# Binding a lysine-rich patch on 3-oxoacyl-ACP synthase

A phenylalanine set among lysines and an arginine marks this site on 3-oxoacyl-ACP synthase from Bacteroidota. A 68-residue minibinder meets it with its second and third helices. All structures and changes in binding described here come from a computer model's assessment of predicted interfaces, and none is measured.

Target sequence, possibly a single domain: MENIITKYCLIDSTKVIVDGKTEFENSANESFGDYMKSIYRHYDFKYPKYFKMDNLCKIAFIASEIILKDNEIIKTLDPNRIGVILQNSHSTIDTDLSYVDTIKDKSNYFPSPAIFVYTLPNVMIGEICIRNKFQGENTCFVAKEFDPDFITEYVNNLMDSEKLDVCLTGWADFIDNNYKATLFLVEKIKENQKDNISFRPENLKKINKEG

Starting binder: MKTGKEYRKYSTDPDYTPDQRVDAAMELYDDLNAAIASGASPEAIRALEAAGDRLIRVSNGEIPTDDP

Predicted structure:
């Protein structure tokens, strides 16, 4: 039985794509912070904790929120069977660089507690899971680039072994103002869902190339 | 740029709307980041952090606006 992609979201520096449609454009060529604020306001999100997050967490969170915002069915499912499996090139390196900068000024030394929290591995997954109350397996794998073959195999193993019924998966990265998120909501195929994209490596590759 | 003391009203006054609290959080964390980058006093930074934490907790329904 093949799993399906029921919704996907891609965010790059120029646009937000949802299920093949451009839903928002960075027409003003705003910086990352202002661009994410514009996206946040466009979708009318109501989650103030977002503004406390670091940049990697912000782009991953926004993509996840866009995917999940109208999904009332997921709230009725067993949260232990909903997982989050992401890939990233350097998990928290952008935040680690910011933390080093805050302590380099020896005349004004005191590390910010908020920045320290965001240097821990898997923090972006934690923010998504806290927001959505997902309690299934969650892991961030470090990879040089998005690896659809690995992700497909790993997520299918979890779903085929009945550990998960739904998985939010994909790629989220932010390094030196180069950033991209491509997230997919993966579910088991149901009767009459033949119009959904199959969860296969070639389809993930094709979607990721939209950005 | 507002101080932590000036931001506290957004979490203590029950008449602010969810949209107003989102806008306040957005401004607050920009001001906090700017204060850290400019080398503001530890007291000023801690006040902003405390106001931000309370604003989030009130906005999430974890505590009421009249929580001490």
């Amino acid at each position: 039985m093949e799993n399906i992609i029921t919704k996907y979201c891609l965010i790059d520096s120029t646009k937000v794509i949802v299920d093949g449609k451009t839903e928002f454009e960075n027409s003003a060529n705003e910086s990352f912070g202002d661009y994410m604020k514009s996206i946040y306001r466009h979708y009318d999100f109501k989650y103030p904790k977002y503004f406390k997050m670091d940049n990697l967490c912000k782009i991953a969170f926004i993509a996840s929120e866009i995917i999940l915002k109208d999904n009332e069915i997921i709230k009725t499912l067993d949260p232990n069977r909903i997982g989050v499996i992401l890939q990233n090139s350097h998990s928290t390196i952008d935040t680690d660089l910011s933390y080093v900068d805050t302590i380099k000024d020896k005349s004004n030394y005191f590390p910010s507690p908020a920045i320290f929290v965001y240097t821990l591995p898997n923090v972006m997954i934690g923010e998504i899971c806290i927001r959505n109350k997902f309690q299934g397996e969650n892991t961030c794998f470090v990879a040089k680039e998005f690896d659809p073959d690995f992700i497909t195999e790993y997520v299918n193993n979890l779903m085929d072994s009945e550990k998960l019924d739904v998985c939010l998966t994909g790629w989220a990265d932010f390094i030196d103002n180069n950033y991209k998120a491509t997230l997919f909501l993966v579910e088991k195929i149901k009767e009459n869902q033949k119009d959904n994209i199959s969860f296969r490596p070639e389809n993930l590759k094709k979607i990721n190339k939209e950005g | 740029m507002k101080t932590g003391k000036e931001y506290r009203k957004y979490s203590t006054d029950p008449d602010y709307t969810p949209d107003q609290r989102v806008d306040a959080a957005m401004e607050l964390y920009d001001d906090l980041n700017a204060a850290i980058a400019s080398g503001a006093s530890p007291e000023a930074i801690r006040a902003l952090e405390a106001a931000g934490d309370r604003l989030i907790r009130v906005s999430n329904g974890e505590i009421p606006t009249d929580d001490p």

Each variant adds a binder mutation to the best design so far and is compared with that design.

## The edges of the interface

Problem: What does D19Y do in the binder's second helix?

Solution: Predicted affinity decreases sharply. Binder Asp19 forms a salt bridge with target Lys46, despite lying near the like charge of target Asp44. The tyrosine variant has no reliable bound structure, so the lost bridge is only a plausible cause.

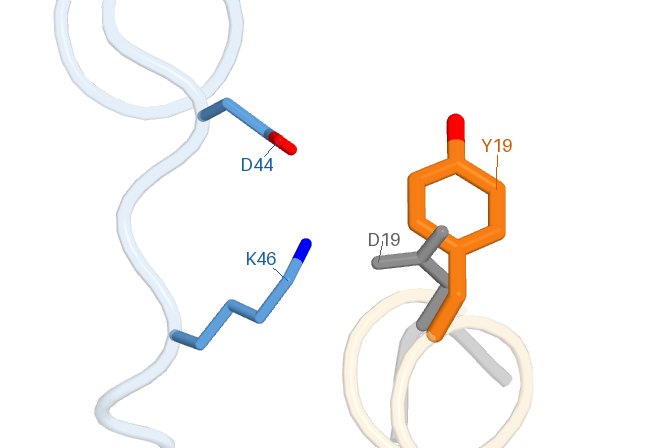
D19Y, with the old side chain gray, the new one orange, and target Asp44 and Lys46 blue. Throughout, dashed lines are the polar contacts of just the one model drawn; the text follows the consensus of the predictions, so the two can differ.

Problem: How does N60Y fare in the third helix?

Solution: It is predicted to bind much more weakly. Binder Asn60 has no consistent target contact, and the variant cannot be placed with confidence, so the contacts leave this unexplained.

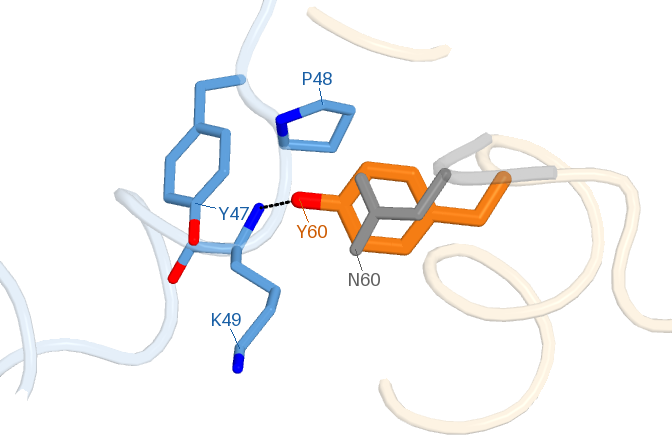
N60Y beside target Tyr47, Pro48 and Lys49.

Problem: What follows from P42Q, earlier in that helix?

Solution: Predicted affinity is about the same, and the mutation is not kept. Binder Pro42 rests against target Phe110, which glutamine only grazes. The hydrogen bond from binder Glu49 to target Ser112 also disappears, suggesting that neither contact contributes much.

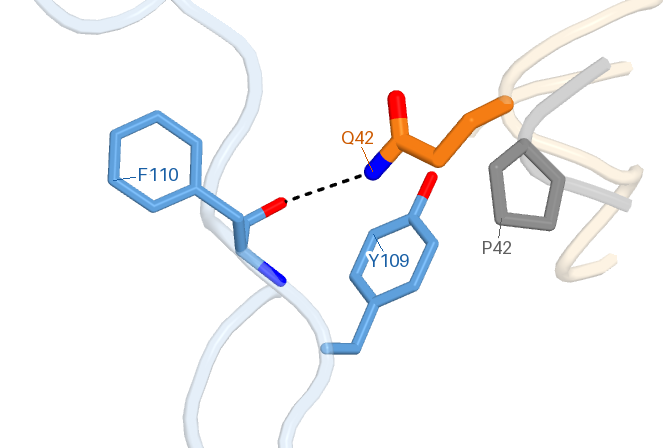
P42Q with target Tyr109 and Phe110.

## Around target Phe51 and Lys52

Problem: Does A25I, in the second helix, change binding?

Solution: Little change is predicted, and alanine stays. Binder Ala25 lies against target Pro48, whereas the larger isoleucine meets target Phe51. Binder Ile56 picks up Pro48, while binder Asp30 approaches the like charge of target Asp34. These shifts may cancel out.

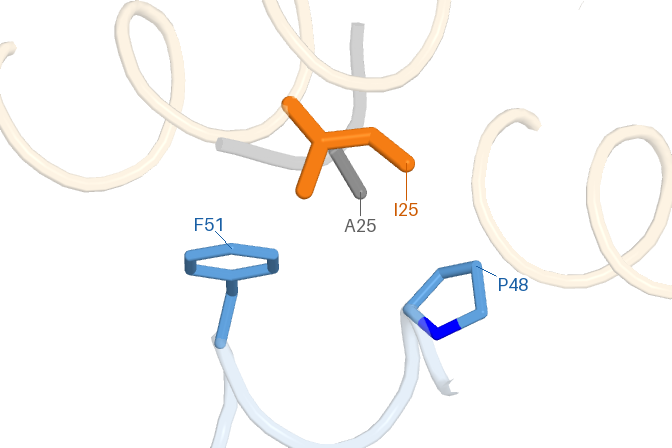
A25I with target Pro48 and Phe51.

Problem: What happens when D53N removes a charge from the third helix?

Solution: Predicted affinity holds roughly steady, and aspartate is retained. The salt bridge from binder Asp53 to target Lys52 becomes a hydrogen bond, and binder Glu49 loses its bond to target Ser112. A neutral amide seems an adequate partner for this lysine.

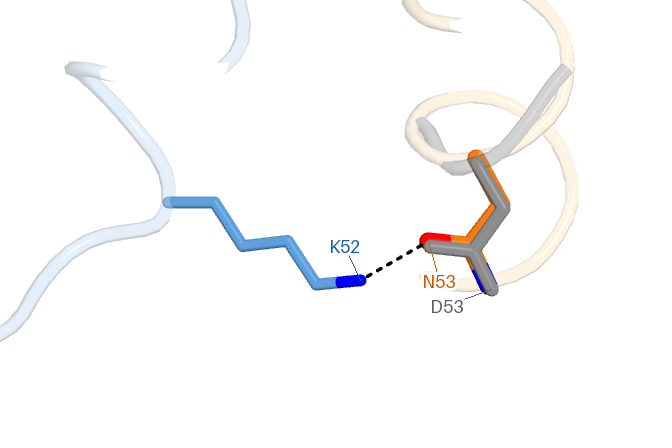
D53N beside target Lys52.

Problem: What about D53S at the same position?

Solution: This mutation is expected to reduce affinity. Serine only brushes target Lys52. It is probably too short to make the polar contact that aspartate and asparagine both provide.

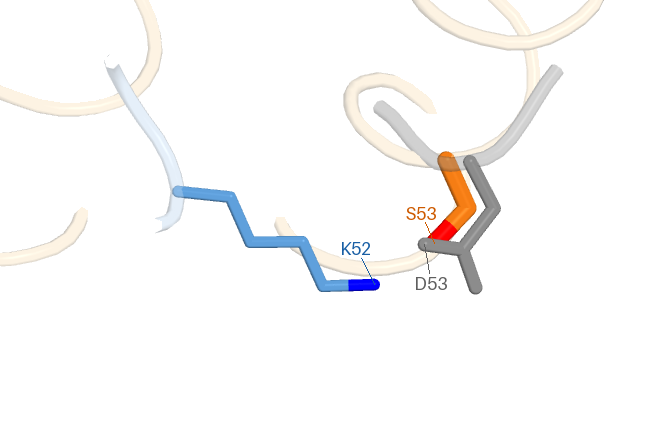
D53S beside target Lys52.

## The target's arginine and lysines

Problem: What is the effect of D23E in the second helix?

Solution: The variant is predicted to bind more tightly and becomes the best design so far. Both acids form a salt bridge with target Arg41. Glutamate's extra methylene may let the same charge pair adopt a more comfortable geometry.

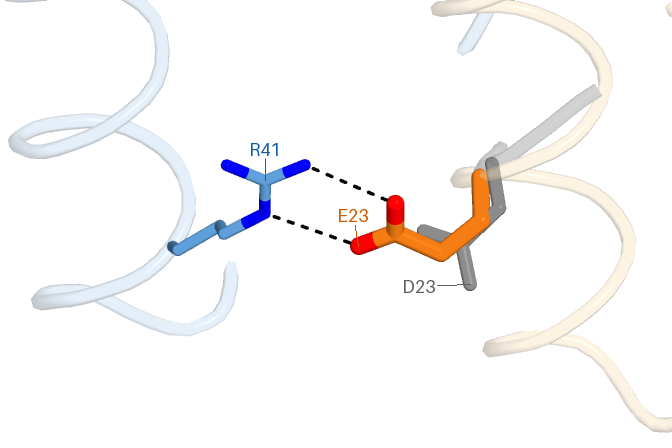
D23E beside target Arg41.

Problem: With binder Glu23 in place, what does I56L do in the third helix?

Solution: It brings a large predicted loss. Binder Ile56 sits against target Pro48, Lys49 and Lys52, where the proline ring and lysine stems offer nonpolar surface. Leucine yields no dependable placement. The two residues are equal in size, so the position of the branch may matter.

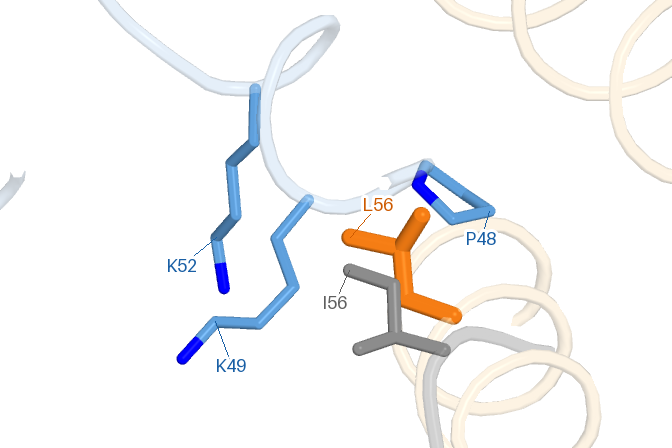
I56L with target Pro48, Lys49 and Lys52.

Problem: How does the charge reversal E23K fare?

Solution: It is predicted to impair binding severely, and the bound arrangement becomes uncertain. Binder Glu23 pairs with target Arg41, so lysine probably replaces attraction with repulsion.

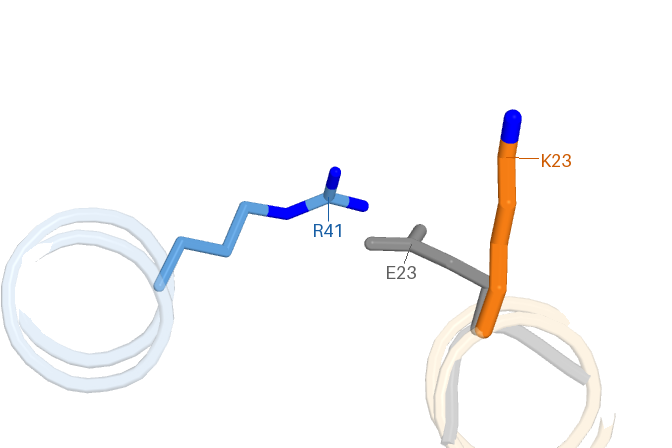
E23K beside target Arg41.

Problem: What comes of D30Y, further along the second helix?

Solution: Predicted affinity decreases steeply. Binder Asp30 forms a salt bridge with target Lys37, which neutral tyrosine cannot reproduce. Lost charge or added bulk could be responsible, but there is no trustworthy structure of this variant's complex to inspect.

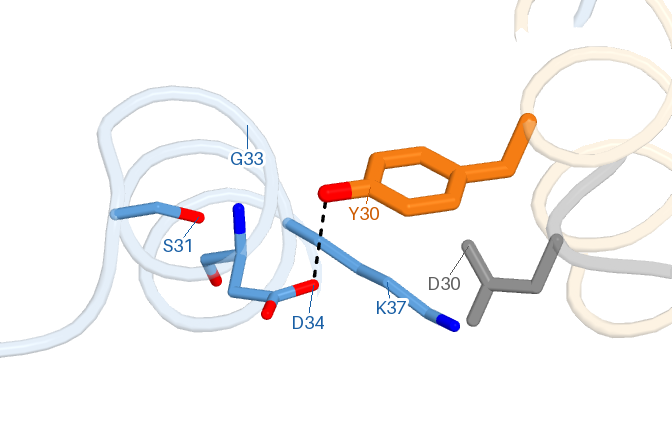
D30Y with target Ser31, Gly33, Asp34 and Lys37.

Problem: What does D53P do opposite target Lys52?

Solution: It is expected to reduce affinity greatly, and no clear binding mode emerges. Proline cannot replace the salt bridge made by binder Asp53. Lacking a backbone amide hydrogen, it may also distort the third helix.

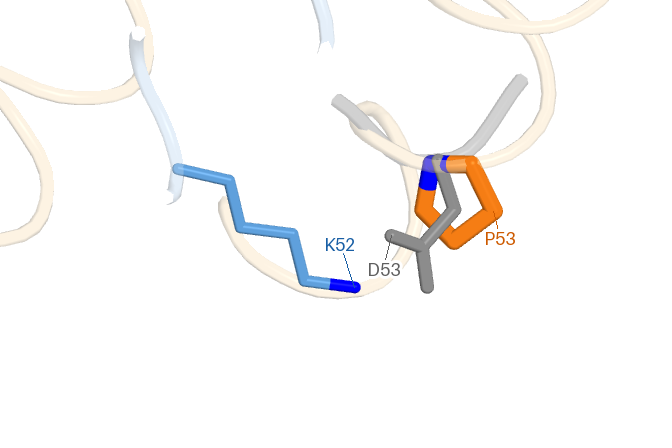
D53P laid onto the earlier design's pose, beside target Lys52.

## Around target Tyr40 and Pro48

Problem: What happens when V22E adds a charge to the second helix?

Solution: Predicted binding is essentially unchanged, and the mutation is set aside. Binder Val22 nestles against target Tyr40, Lys46, Pro48 and Phe51. Glutamate keeps all but Pro48, adding a salt bridge to Lys46 and hydrogen bonds to Tyr40 and the target's Tyr47 backbone. Binder Ala25 also loses Pro48, and binder Asp19 is no longer near target Asp44. The cost of stripping water from a charge may offset the new bonds.

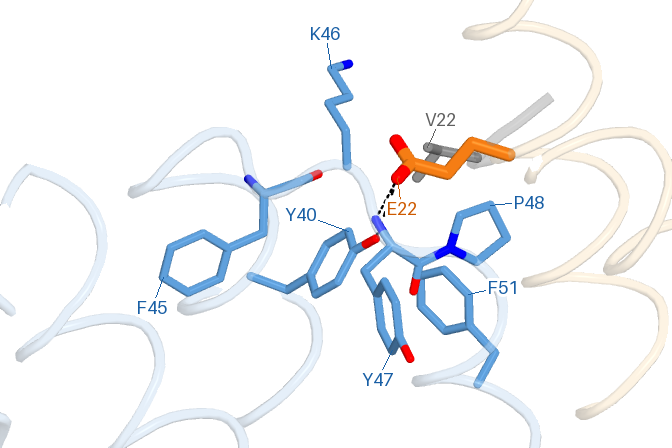
V22E with target Tyr40, Lys46, Tyr47, Pro48 and Phe51.

Problem: And what does V22N do there?

Solution: Predicted affinity increases, and asparagine is carried forward. It gives up valine's contacts with target Pro48 and Phe51, stays against Tyr40 and Lys46, and hydrogen-bonds to Tyr40. Binder Asp19 now also leans on Lys46. A compact amide may gain the hydrogen bond without the cost of burying a charge.

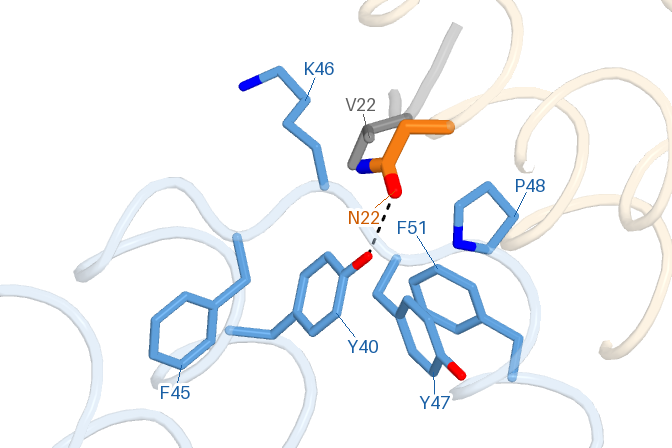
V22N with target Tyr40, Lys46, Pro48 and Phe51.

Problem: How does I56L fare now that the binder carries Asn22?

Solution: The variant is again predicted to bind far more weakly. This time leucine contacts target Pro48, Lys49 and Lys52, just as isoleucine does. The contacts therefore do not explain the result, though its recurrence suggests a need for isoleucine's shape.

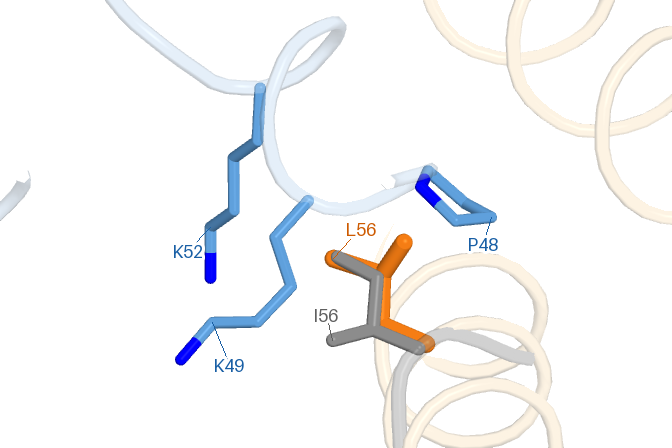
I56L beside target Pro48, Lys49 and Lys52.

## The rim and the target's Tyr47 loop

Problem: Does N33E, in the second helix, alter binding?

Solution: No appreciable change is expected, and asparagine remains. Neither residue makes a lasting target contact, so extra negative charge here seems to accomplish little.

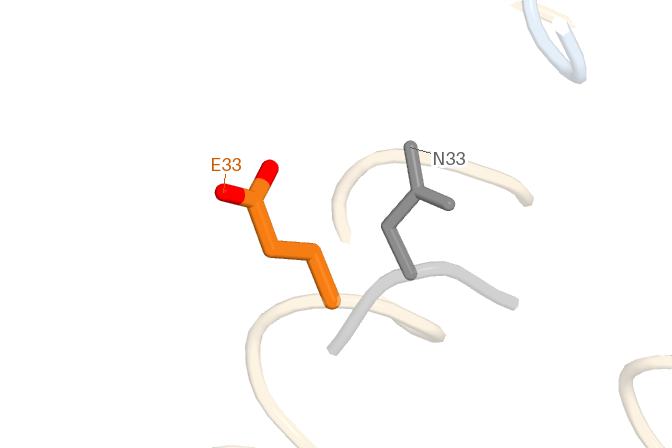
N33E, with no target residue close enough to draw.

Problem: What does N60E do in the third helix?

Solution: It is expected to enhance affinity and joins the best design so far. Binder Asn60 by now skims target Tyr47, and glutamate lightly touches both Tyr47 and Lys49. No salt bridge appears, but longer-range attraction to the lysine could account for the predicted gain.

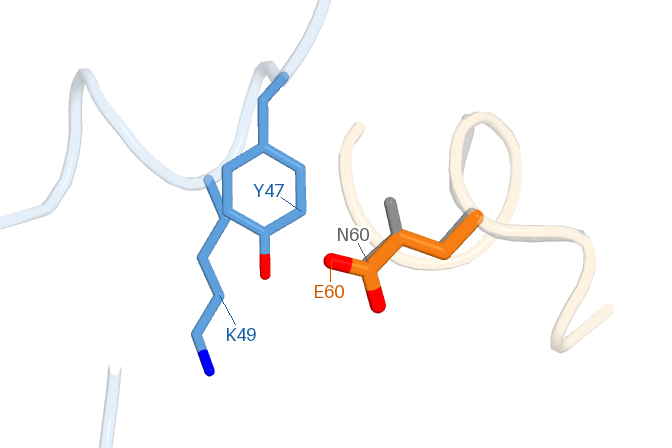
N60E with target Tyr47 and Lys49.

Problem: What follows from E60F?

Solution: A large predicted loss results. Phenylalanine presses against target Tyr47 and Lys49, which glutamate hardly reaches, so closer contact alone is no guide. Tyrosine also fares poorly here when replacing neutral asparagine, which suggests a difficulty with aromatic bulk beyond the loss of charge.

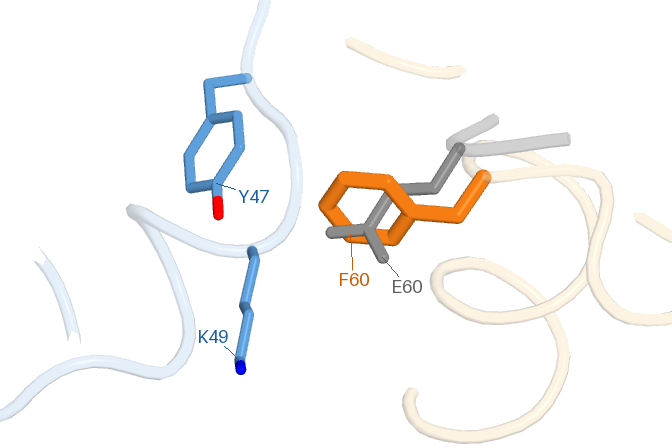
E60F with target Tyr47 and Lys49.

Problem: How does N22E fare with binder Glu60 present?

Solution: It is predicted to impair binding, so asparagine stays. Glutamate retains asparagine's contacts with target Tyr40 and Lys46, and adds Pro48 packing, a Lys46 salt bridge and a hydrogen bond to the Tyr47 backbone. However, binder Asp19, Ala25 and Ile56 lose their packing against target Lys46, Pro48 and Lys52, respectively. Those losses and partial burial of a charge may outweigh the additions.

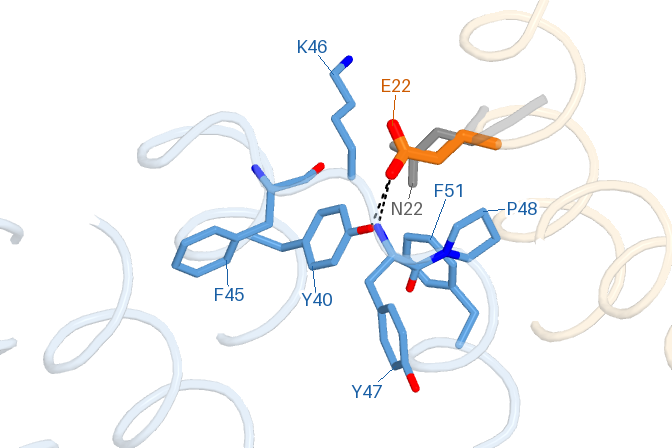
N22E with target Tyr40, Lys46, Tyr47 and Pro48.

## The whole interface

The best design overall carries V22N/D23E/N60E. It has a confidently modelled interface and is predicted to bind much more tightly than the starting binder.

Final binder: MKTGKEYRKYSTDPDYTPDQRNEAAMELYDDLNAAIASGASPEAIRALEAAGDRLIRVSEGEIPTDDP

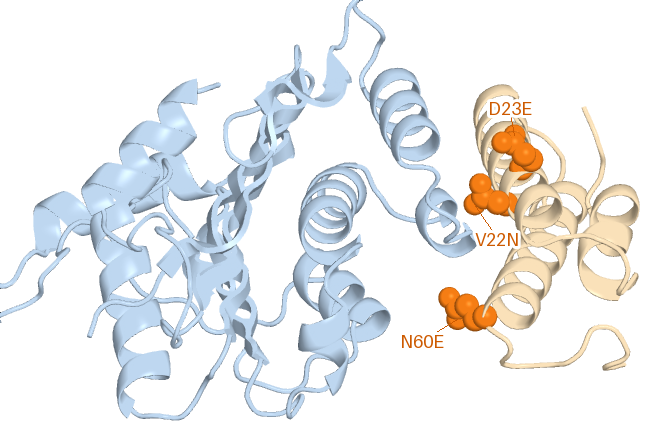
The final complex, with the target pale blue, the binder pale orange and the V22N/D23E/N60E side chains as orange spheres.

The predictions favor acidic binder residues facing the target's positive charges: Asp19 for Lys46, Glu23 rather than aspartate for Arg41, and Asp30 for Lys37. At binder position 53, either aspartate or asparagine suits target Lys52. They also favor a small neutral amide at position 22, bonding to target Tyr40, and glutamate at position 60, near target Lys49.

Binder Ala25, Met26, Tyr29, Ile56 and Ser59 supply the packing around target Pro48 and Phe51. Position 25 tolerates isoleucine and position 56 strongly prefers it to leucine, while the others are untested.

The predictions argue against tyrosine at binder positions 19 and 30, aromatic rings at 60, lysine at 23, and serine or proline at 53. On this surface, they appear to reward a side chain's charge, reach and shape more than added contacts.